Changes to a nanobody against a Dps family protein

The target was a Dps family protein from unclassified Fulvivirgaceae, possibly a single domain of it: MSNVNMIGIEIQEAERIAEELNGLLSDLQIFYQNLRGFHWNIQGQGFFDLHQKFEELYNEAAVNIDDVAERILALDAVPFHSFENYLSNSGIQSTTNVHDAETAVMTVVNNLQKLIIKEKEVLSLANEADDEGSATLVSDMIKVHEKTSWMFRAWLK

The starting nanobody, numbered sequentially along its chain, was: QVQLVESGGGLVQAGGSLRLSCAASGFTGDILYMGWYRQAPGKEREFVAAINWEDGDTYYADSVKGRFTISRDNAKNTVYLQMNSLKPEDTAVYYCAVLAPSPRNGNILELYWGQGTQVTVSS

Predicted complex (target, then binder):
């Protein structure tokens, strides 16, 4: 008990979780901007459906971004808040000059895989630390992102 | 410098076969996808086939499913398109495409294009 923060999490574990959440935050930010780019630039067959679907996804990502940033704050850490930090700390790459539906969807599937892997890494760390707040946050995101991945993979079949 | 070198195009009778190749060089990061697009005269460039470079999953346009097969050789950074049962409607310039990190800025994914190879299917 002598080394816990104000929400009862061991301080070194909270720092590790916040560090991993900043990695996830960075991934979400790059994913968010990739989806906006696909929304703006998509052309050709399936335009209206994908244009709308990419918008739905980036609005969802914006909510996730805020939730993750505020969880970092709740752990008494500072969320990354510059584009330079996001680019430097994301495993998801920015995407440019993609106009066709198939490439955009293949990229979304790739981005979702990287997000899910990072979310599961956070989940494992949060469970080890009895950090129910962080564990619940990423568990909810995993469920949604796994369903989204299946749907986009089904679109490619 | 990024290079995509296409080969294998040509003239063939309907019902015939061709095999396209595309060798990629100059990429410093991991290639995500390689594939083929085509553009017939007066039409928009359209997707033909792609292969996920890591796991080998393949994707095809409906118009070529069952007739075309995409494959890869990761060691040579080369993608192949086996085109069987060719139809006059398959006549187009076929472009190799690579989705990969930019050599100048690995934080950016870009879609790179070859110069194209002509496929002509005569009736």
């Amino acid at each position: 008990m002598s080394n816990v923060n104000m929400i009862g999490i061991e301080i070194q574990e909270a720092e590790r979780i916040a560090e991993e959440l900043n990695g996830l935050l960075s991934d979400l930010q790059i994913f968010y901007q990739n989806l906006r780019g696909f929304h703006w630039n998509i052309q050709g067959q399936g335009f209206f459906d994908l244009h709308q679907k990419f918008e739905e996804l980036y609005n969802e990502a914006a909510v996730n971004i805020d939730d993750v940033a505020e969880r970092i704050l709740a752990l008494d850490a500072v969320p990354f808040h510059s584009f330079e930090n996001y680019l430097s700390n994301s495993g998801i790459q920015s995407t440019t000059n993609v106009h066709d539906a198939e490439t955009a969807v293949m990229t979304v599937v790739n981005n979702l895989q990287k997000l899910i892997i990072k979310e599961k890494e956070v989940l494992s760390l949060a469970n080890e630390a009895d950090d129910e707040g962080s564990a619940t946050l990423v568990s909810d995101m995993i469920k949604v992102h796994e369903k989204t991945s299946w749907m986009f993979r089904a679109w490619l079949k | 410098q990024v290079q995509l070198v296409e080969s294998g195009g040509g003239l063939v009778q309907a019902g015939g076969s061709l095999r396209l190749s595309c060798a990629a060089s100059g990429f410093t990061g991991d290639i995500l996808y390689m594939g083929w697009y085509r553009q017939a005269p007066g039409k928009e460039r359209e997707f033909v086939a792609a292969i996920n470079w890591e796991d080998g999953d393949t994707y095809y346009a409906d118009s070529v499913k069952g007739r075309f097969t995409i494959s890869r050789d990761n060691a040579k950074n080369t993608v192949y398109l086996q085109m069987n049962s060719l139809k006059p409607e398959d006549t187009a310039v076929y472009y190799c495409a690579v989705l990969a990190p930019s050599p100048r800025n690995g934080n950016i994914l870009e879609l790179y294009w070859g110069q194209g190879t002509q496929v002509t299917v005569s009736s």

All structures and binding outcomes described here were computed rather than measured.

The first candidate, Glu110His/Leu111Tyr, was predicted to impair binding relative to the starting design, which remained the incumbent. In the binder's CDR3, Glu110 had hydrogen-bonded to target Thr96, while Leu111 only grazed target Thr96, Asp100 and Thr103. The variant could not be placed reliably, so losing the carboxylate or crowding the site with rings were only possible explanations.

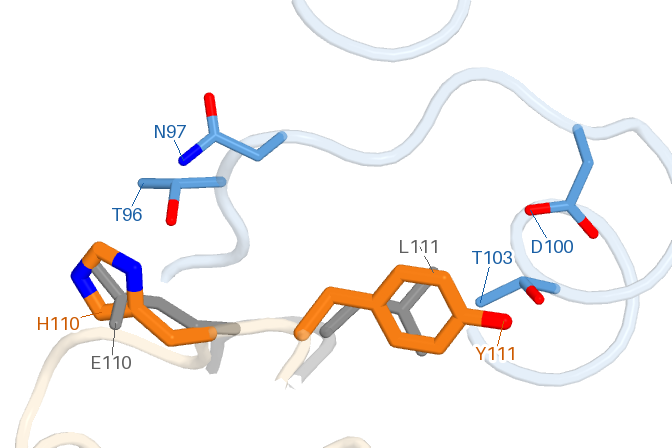
Leu111Tyr and Glu110His near target Thr96, Asn97, Asp100 and Thr103, with old side chains gray, new ones orange and target residues blue. Throughout, dashed lines are the polar contacts of just the one model drawn; the text follows the consensus of the predictions, so the two can differ.

With Leu32Phe/Tyr33Trp in CDR1, the modelled interaction got weaker. Binder Leu32 had brushed target Gln93 and Asn110, and Tyr33 had lain against target Met106 and hydrogen-bonded to its backbone. Both replacements were bulkier, and tryptophan lacks tyrosine's hydroxyl, but no dependable complex emerged to show what mattered.

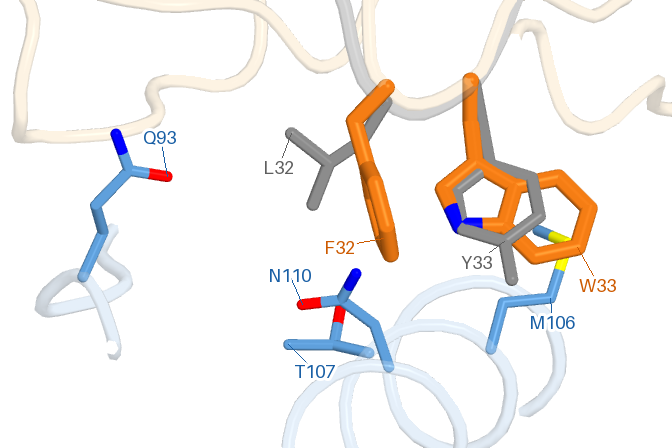
Tyr33Trp and Leu32Phe laid onto the earlier pose, beside target Gln93, Met106, Thr107 and Asn110.

Tyr33Val/Leu99Gln/Ile108Leu was disfavored by the calculation. It altered the binder side chains resting on target Met106, Thr103 and Thr96, respectively. Valine shortened the reach of position 33, and glutamine put a polar amide where CDR3 had offered a hydrophobic surface. The binding geometry was uncertain, and no single change could be blamed.

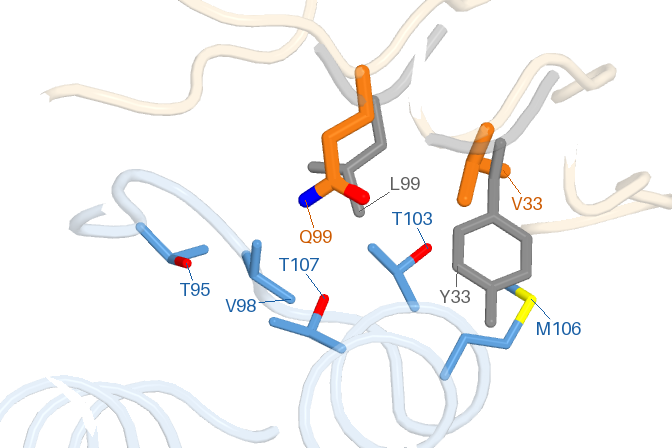
Leu99Gln and Tyr33Val with target Thr95, Val98, Thr103, Met106 and Thr107.

Leu32His/Tyr59Asp/Leu111Asn was predicted to be deleterious. Both binder leucines had made only glancing contact, but Tyr59 in CDR2 had covered target Met106 and Leu156. A short, charged aspartate is a poor partner for such nonpolar side chains, a plausible cause that the unsettled model could not confirm.

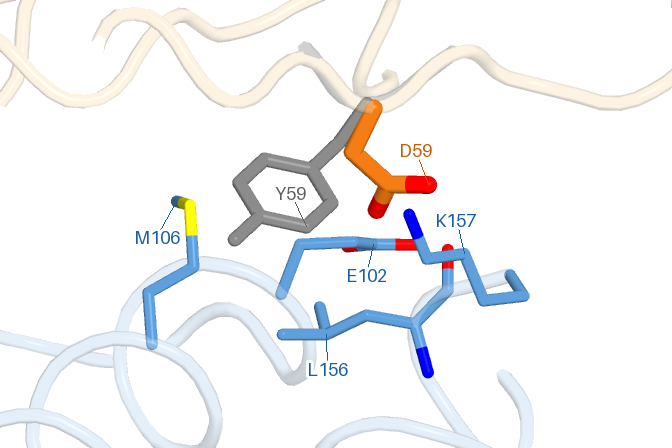
Tyr59Asp laid onto the earlier pose, near target Glu102, Met106, Leu156 and Lys157.

The calculation disfavored Pro101Gln/Asn107Ile/Leu109His, all in CDR3. Binder Pro101 had leaned on target Gln93, and Leu109 on Gln93 and Thr95. The backbones of Asn107 and Leu109 had also paired with the target strand, at Ser94 and, for Leu109, Thr96. Such bonds depend on loop shape, which removing a proline might have disturbed, though the variant had no trustworthy placement.

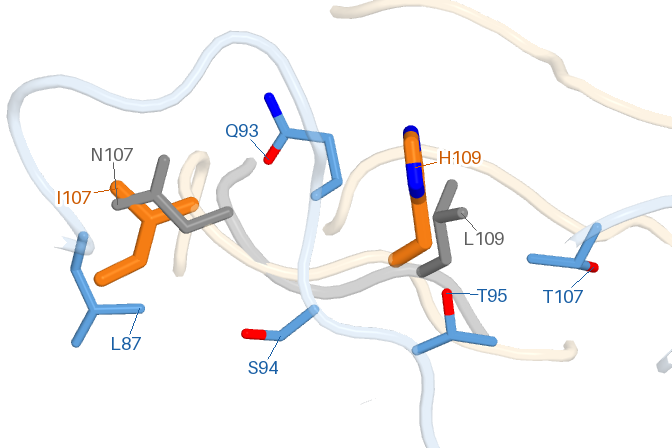
Leu109His and Asn107Ile alongside target Leu87, Gln93, Ser94, Thr95 and Thr107.

Asn107Tyr/Leu109Asn was predicted to weaken binding. It left the binder's proline intact but changed the same strand-pairing residues, and again gave no reliable complex. Tyrosine and asparagine can both make backbone hydrogen bonds, so the side chains may have mattered through loop shape or through leucine's coverage of target Gln93 and Thr95.

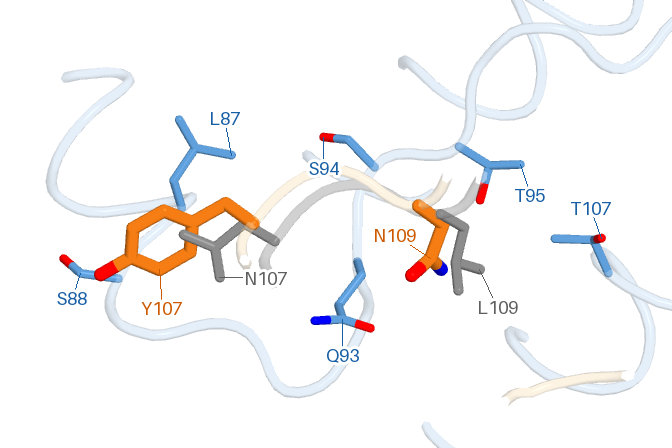
Leu109Asn and Asn107Tyr beside target Leu87, Gln93, Ser94 and Thr95.

For Tyr33Phe/Tyr59Phe/Leu99Pro, predicted binding was weaker. The phenylalanines kept the binder rings that had met target Met106, but lacked hydroxyls, including the one suited to Tyr33's bond with the target backbone. Proline replaced a leucine touching target Thr103 and would have constrained CDR3. Without a credible pose, these effects could not be separated.

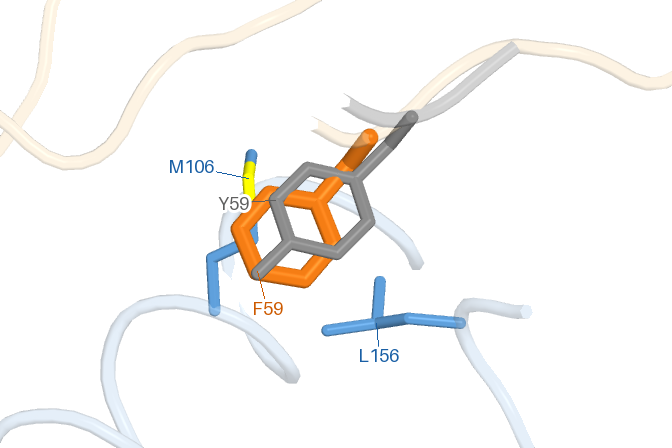
Tyr59Phe next to target Met106 and Leu156.

Leu32Asn/Gly106Ile was predicted to impair binding, leaving the starting design as the incumbent. Binder Leu32 had been peripheral, whereas Gly106 in CDR3 had hydrogen-bonded through its backbone to target Gln93. Isoleucine branches close to the backbone and permits fewer conformations than glycine, which might have strained the loop, but the complex was too uncertain to tell.

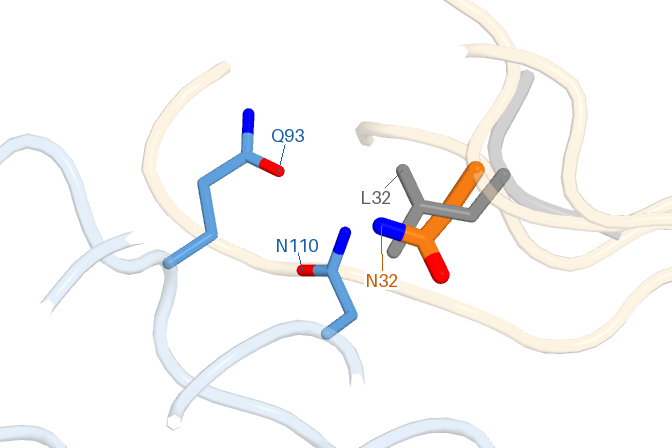
Leu32Asn near target Gln93 and Asn110.

Arg104Ser/Ile108Leu/Leu111Met was predicted to improve binding and became the incumbent. Binder position 104 had no persistent target contact before or after. Where Ile108 had touched only target Thr96, leucine lay along Ser94, Thr95 and Thr96, and flexible Met111 settled against target Thr103, which Leu111 had only skimmed. Better packing plausibly outweighed the loss of binder Leu109's backbone bond with target Thr96. Ile108Leu had also appeared in a disfavored candidate, so it could not be credited alone.

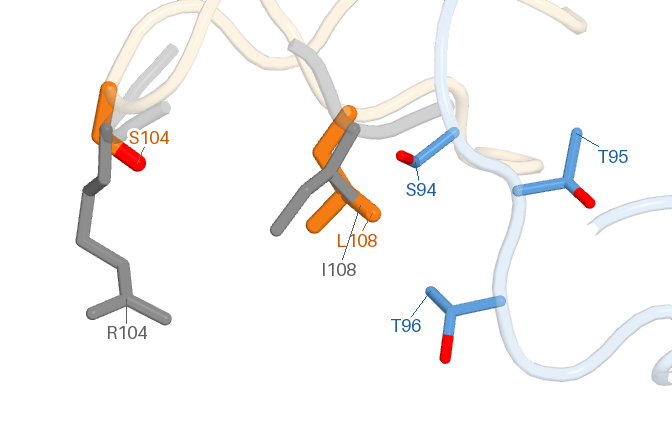
Ile108Leu and Arg104Ser, shown with target Ser94, Thr95 and Thr96.

Leu99Met/Asn107Ser/Leu109Phe was strongly disfavored by the calculation against this new incumbent. Binder Leu99 had contacted target Thr103, Asn107 had paired with Ser94, and Leu109 had paired with Ser94 while covering Gln93 and Thr95. Both leucine replacements were hydrophobic, hinting that shape mattered too, although no convincing arrangement was found.

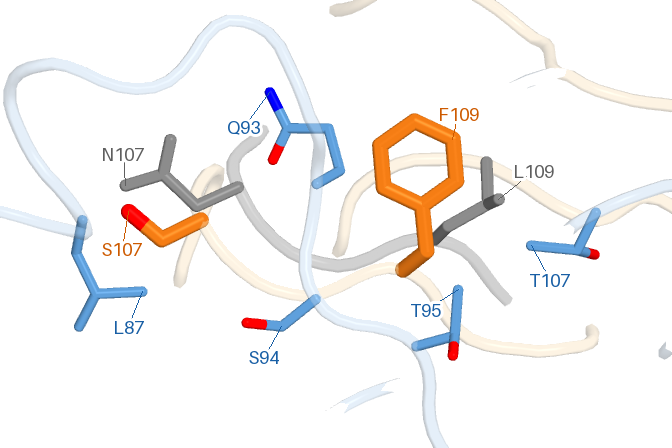
Leu109Phe and Asn107Ser with target Leu87, Gln93, Ser94, Thr95 and Thr107.

With Leu32Ser/Gly106Glu, the modelled interaction got much stronger, and both changes were carried forward. Binder Leu32 had by then rested against target Asn110, and serine turned that contact into a hydrogen bond, a natural match for an amide. Glu106 only grazed target Gln93, losing glycine's backbone bond. Elsewhere, the backbone of binder Thr58 bonded to target Lys157, and binder Leu99 reached target Met106. The gain may therefore have reflected a broader settling of the interface.

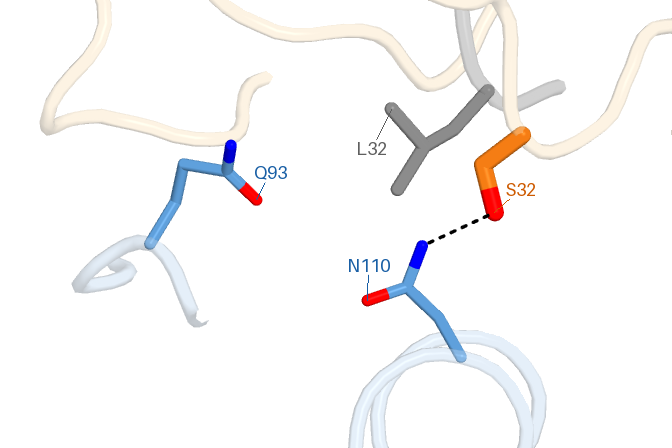
Leu32Ser beside target Gln93 and Asn110.

Asp30Ser/Tyr33Ile was predicted to be beneficial and took over as the incumbent. Neither residue at binder position 30 held a steady contact. Tyr33 had by this stage only lain against target Met106, whereas the more compact isoleucine touched both Thr103 and Met106 on the helix. The binder shifted: in CDR2, Asn52 hydrogen-bonded to target Asn110, and Glu54 met Asn110 and formed a salt bridge with target Lys114. In exchange, binder Ser32 lost its bond to Asn110, and binder Asp57 and Thr58 lost their salt bridge and hydrogen bond to target Lys157. The new seating may have mattered as much as either side chain.

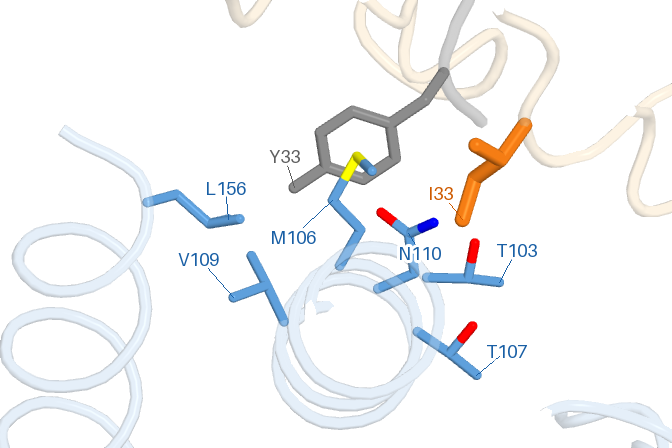
Tyr33Ile among target Thr103, Met106, Thr107 and Asn110.

Tyr59Asn/Met111Ile was predicted to weaken binding greatly. In the incumbent, binder Tyr59 covered target Met106 and Leu156, while Met111 paired its backbone with target Thr96 and extended over Asn97, Val98 and Thr103. Both replacements had less reach and could have left these surfaces uncovered, but the variant had no well-defined binding mode.

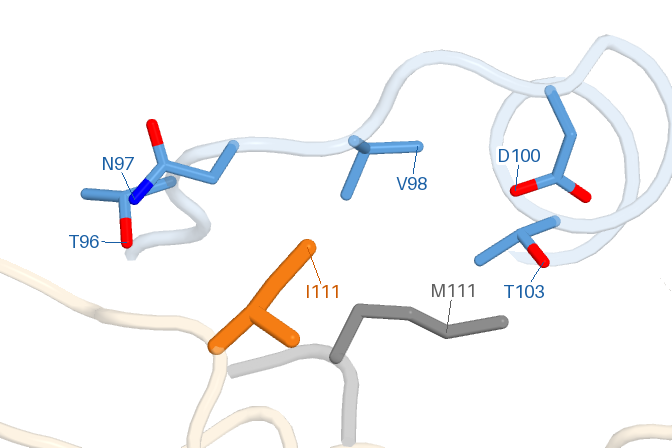
Met111Ile near target Thr96, Asn97, Val98, Asp100 and Thr103.

The calculation heavily disfavored Ile33Met/Asn107Leu/Glu110Tyr. Binder Ile33 had fitted against target Thr103 and Met106, Asn107 had paired with Ser94, and Glu110 now rested on Thr96 without its original hydrogen bond. The candidate traded a branched side chain for a flexible one and made CDR3 more hydrophobic. Its placement was unreliable, so contacts could not explain the loss.

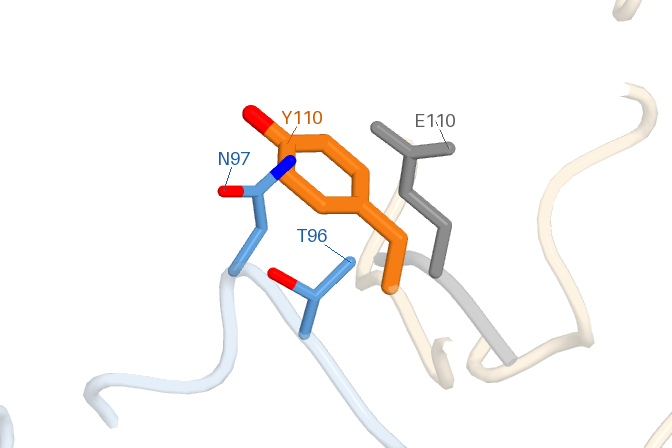
Glu110Tyr laid onto the earlier pose, with target Thr96 and Asn97.

Asn107Gln/Leu109Met/Met111Leu was predicted to be highly deleterious. These conservative binder changes preserved the backbone pairing with target Ser94 and Thr96. Gln107 even added a hydrogen bond to the backbone of target Leu87, and Met109 touched Thr95 as well as Gln93. However, Leu111 no longer reached target Asn97, binder Leu99 lost target Thr103, and binder Leu108 lost target Thr95. The new contacts apparently did not compensate for looser packing nearby.

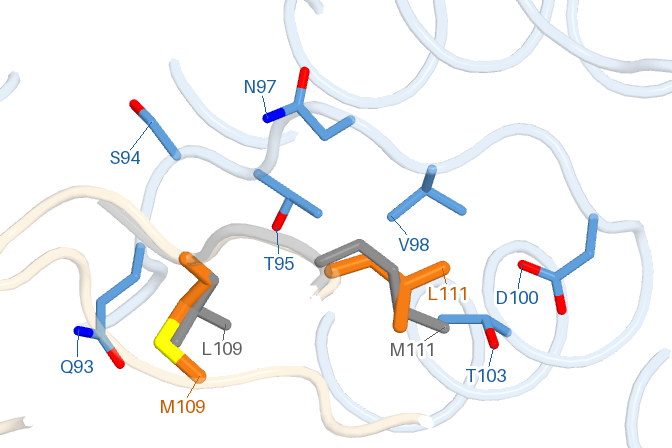
Met111Leu and Leu109Met with target Gln93, Thr95, Asn97, Val98 and Thr103.

Ile33Val/Leu99Ile/Leu109Lys made the modelled interaction far weaker. Valine trimmed the binder side chain facing target Thr103 and Met106, isoleucine moved the branch point of the one touching Thr95 and Thr103, and lysine put a charge where leucine had met Gln93. Any of these could have spoiled a close fit, and no dependable structure distinguished them.

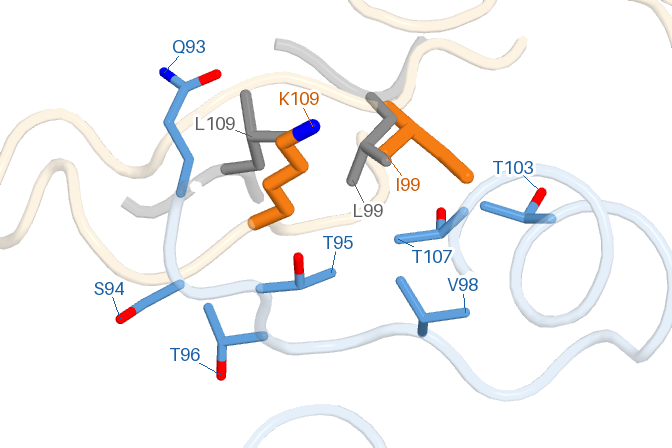
Leu109Lys and Leu99Ile laid onto the earlier pose, near target Gln93, Thr95, Val98 and Thr103.

Leu108Gln/Leu109Gly was predicted to impair binding severely. Binder Gln108 retained only target Thr96 from leucine's stretch of Ser94 to Thr96. Gly109 kept the backbone pairing but had no side chain to lay on target Gln93. Although binder Asn107 gained a backbone hydrogen bond to target Ser94, Leu99 lost target Thr103 and Met111 lost its backbone bond with Thr96. The strand pairing seemed to need hydrophobic support around it.

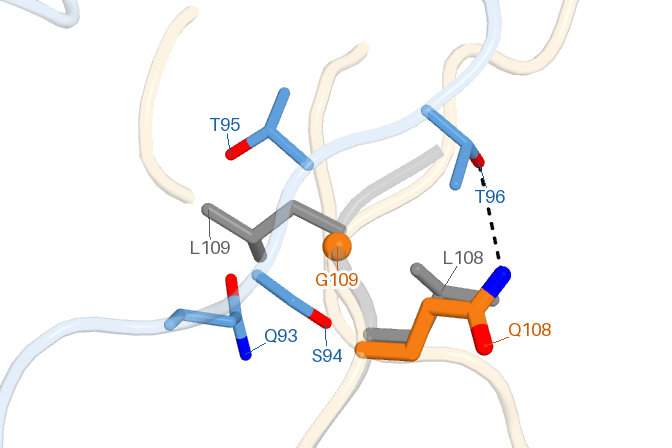
Leu109Gly and Leu108Gln along target Gln93, Ser94, Thr95 and Thr96.

Leu99Tyr/Glu106Thr was strongly disfavored by the calculation. Binder Glu106 had a backbone hydrogen bond to target Gln93 in the incumbent, and threonine kept it. Tyr99 added target Val98 to leucine's contacts with Thr95 and Thr103, but binder Met111 lost both its backbone bond with target Thr96 and its contact with Asn97. The larger ring may have displaced the methionine from their shared patch.

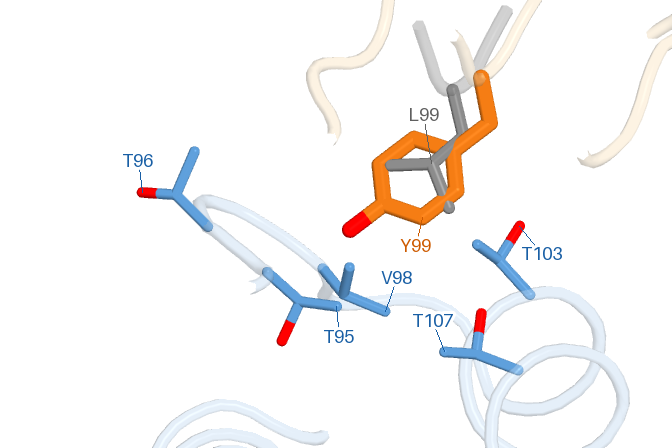
Leu99Tyr among target Thr95, Thr96, Val98, Thr103 and Thr107.

The best design overall carried Asp30Ser/Leu32Ser/Tyr33Ile/Arg104Ser/Gly106Glu/Ile108Leu/Leu111Met. It was predicted to bind far better than the start, with a confidently modelled interface.

Its sequence was: QVQLVESGGGLVQAGGSLRLSCAASGFTGSISIMGWYRQAPGKEREFVAAINWEDGDTYYADSVKGRFTISRDNAKNTVYLQMNSLKPEDTAVYYCAVLAPSPSNENLLEMYWGQGTQVTVSS

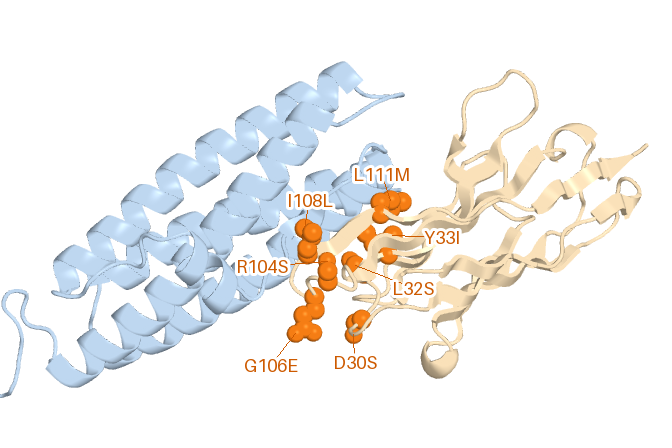
The whole final complex, with the target pale blue, the binder pale orange and side chains that differ from the start as orange spheres.

The predictions favored a binder whose CDR3 paired with the target strand at Ser94 and Thr96, through the backbones of Asn107, Leu109 and Met111. Around that pairing they favored aliphatic side chains: Leu108 along the strand, Leu109 on target Gln93, Leu99 against Thr95 and Thr103, and a long, flexible Met111 reaching Asn97, Val98 and Thr103.

On the target's helical surface, the favored arrangement placed compact, hydrophobic binder Ile33 on Thr103 and Met106, and aromatic Tyr59 on Met106 and Leu156. Polar partners suited target Asn110 and Lys114, supplied by binder Asn52 and acidic Glu54. The framework residues Tyr37 and Phe47, never varied, met target Asp100 and Glu102.

The predictions argued against polar or shortened replacements for the CDR3 leucines, and against added contacts that cost neighbouring residues their fit. Every candidate that altered binder position 59, 99, 107, 109 or 110 was disfavored, even with similar chemistry. Because changes always came in groups, these preferences applied most firmly to the combinations tried.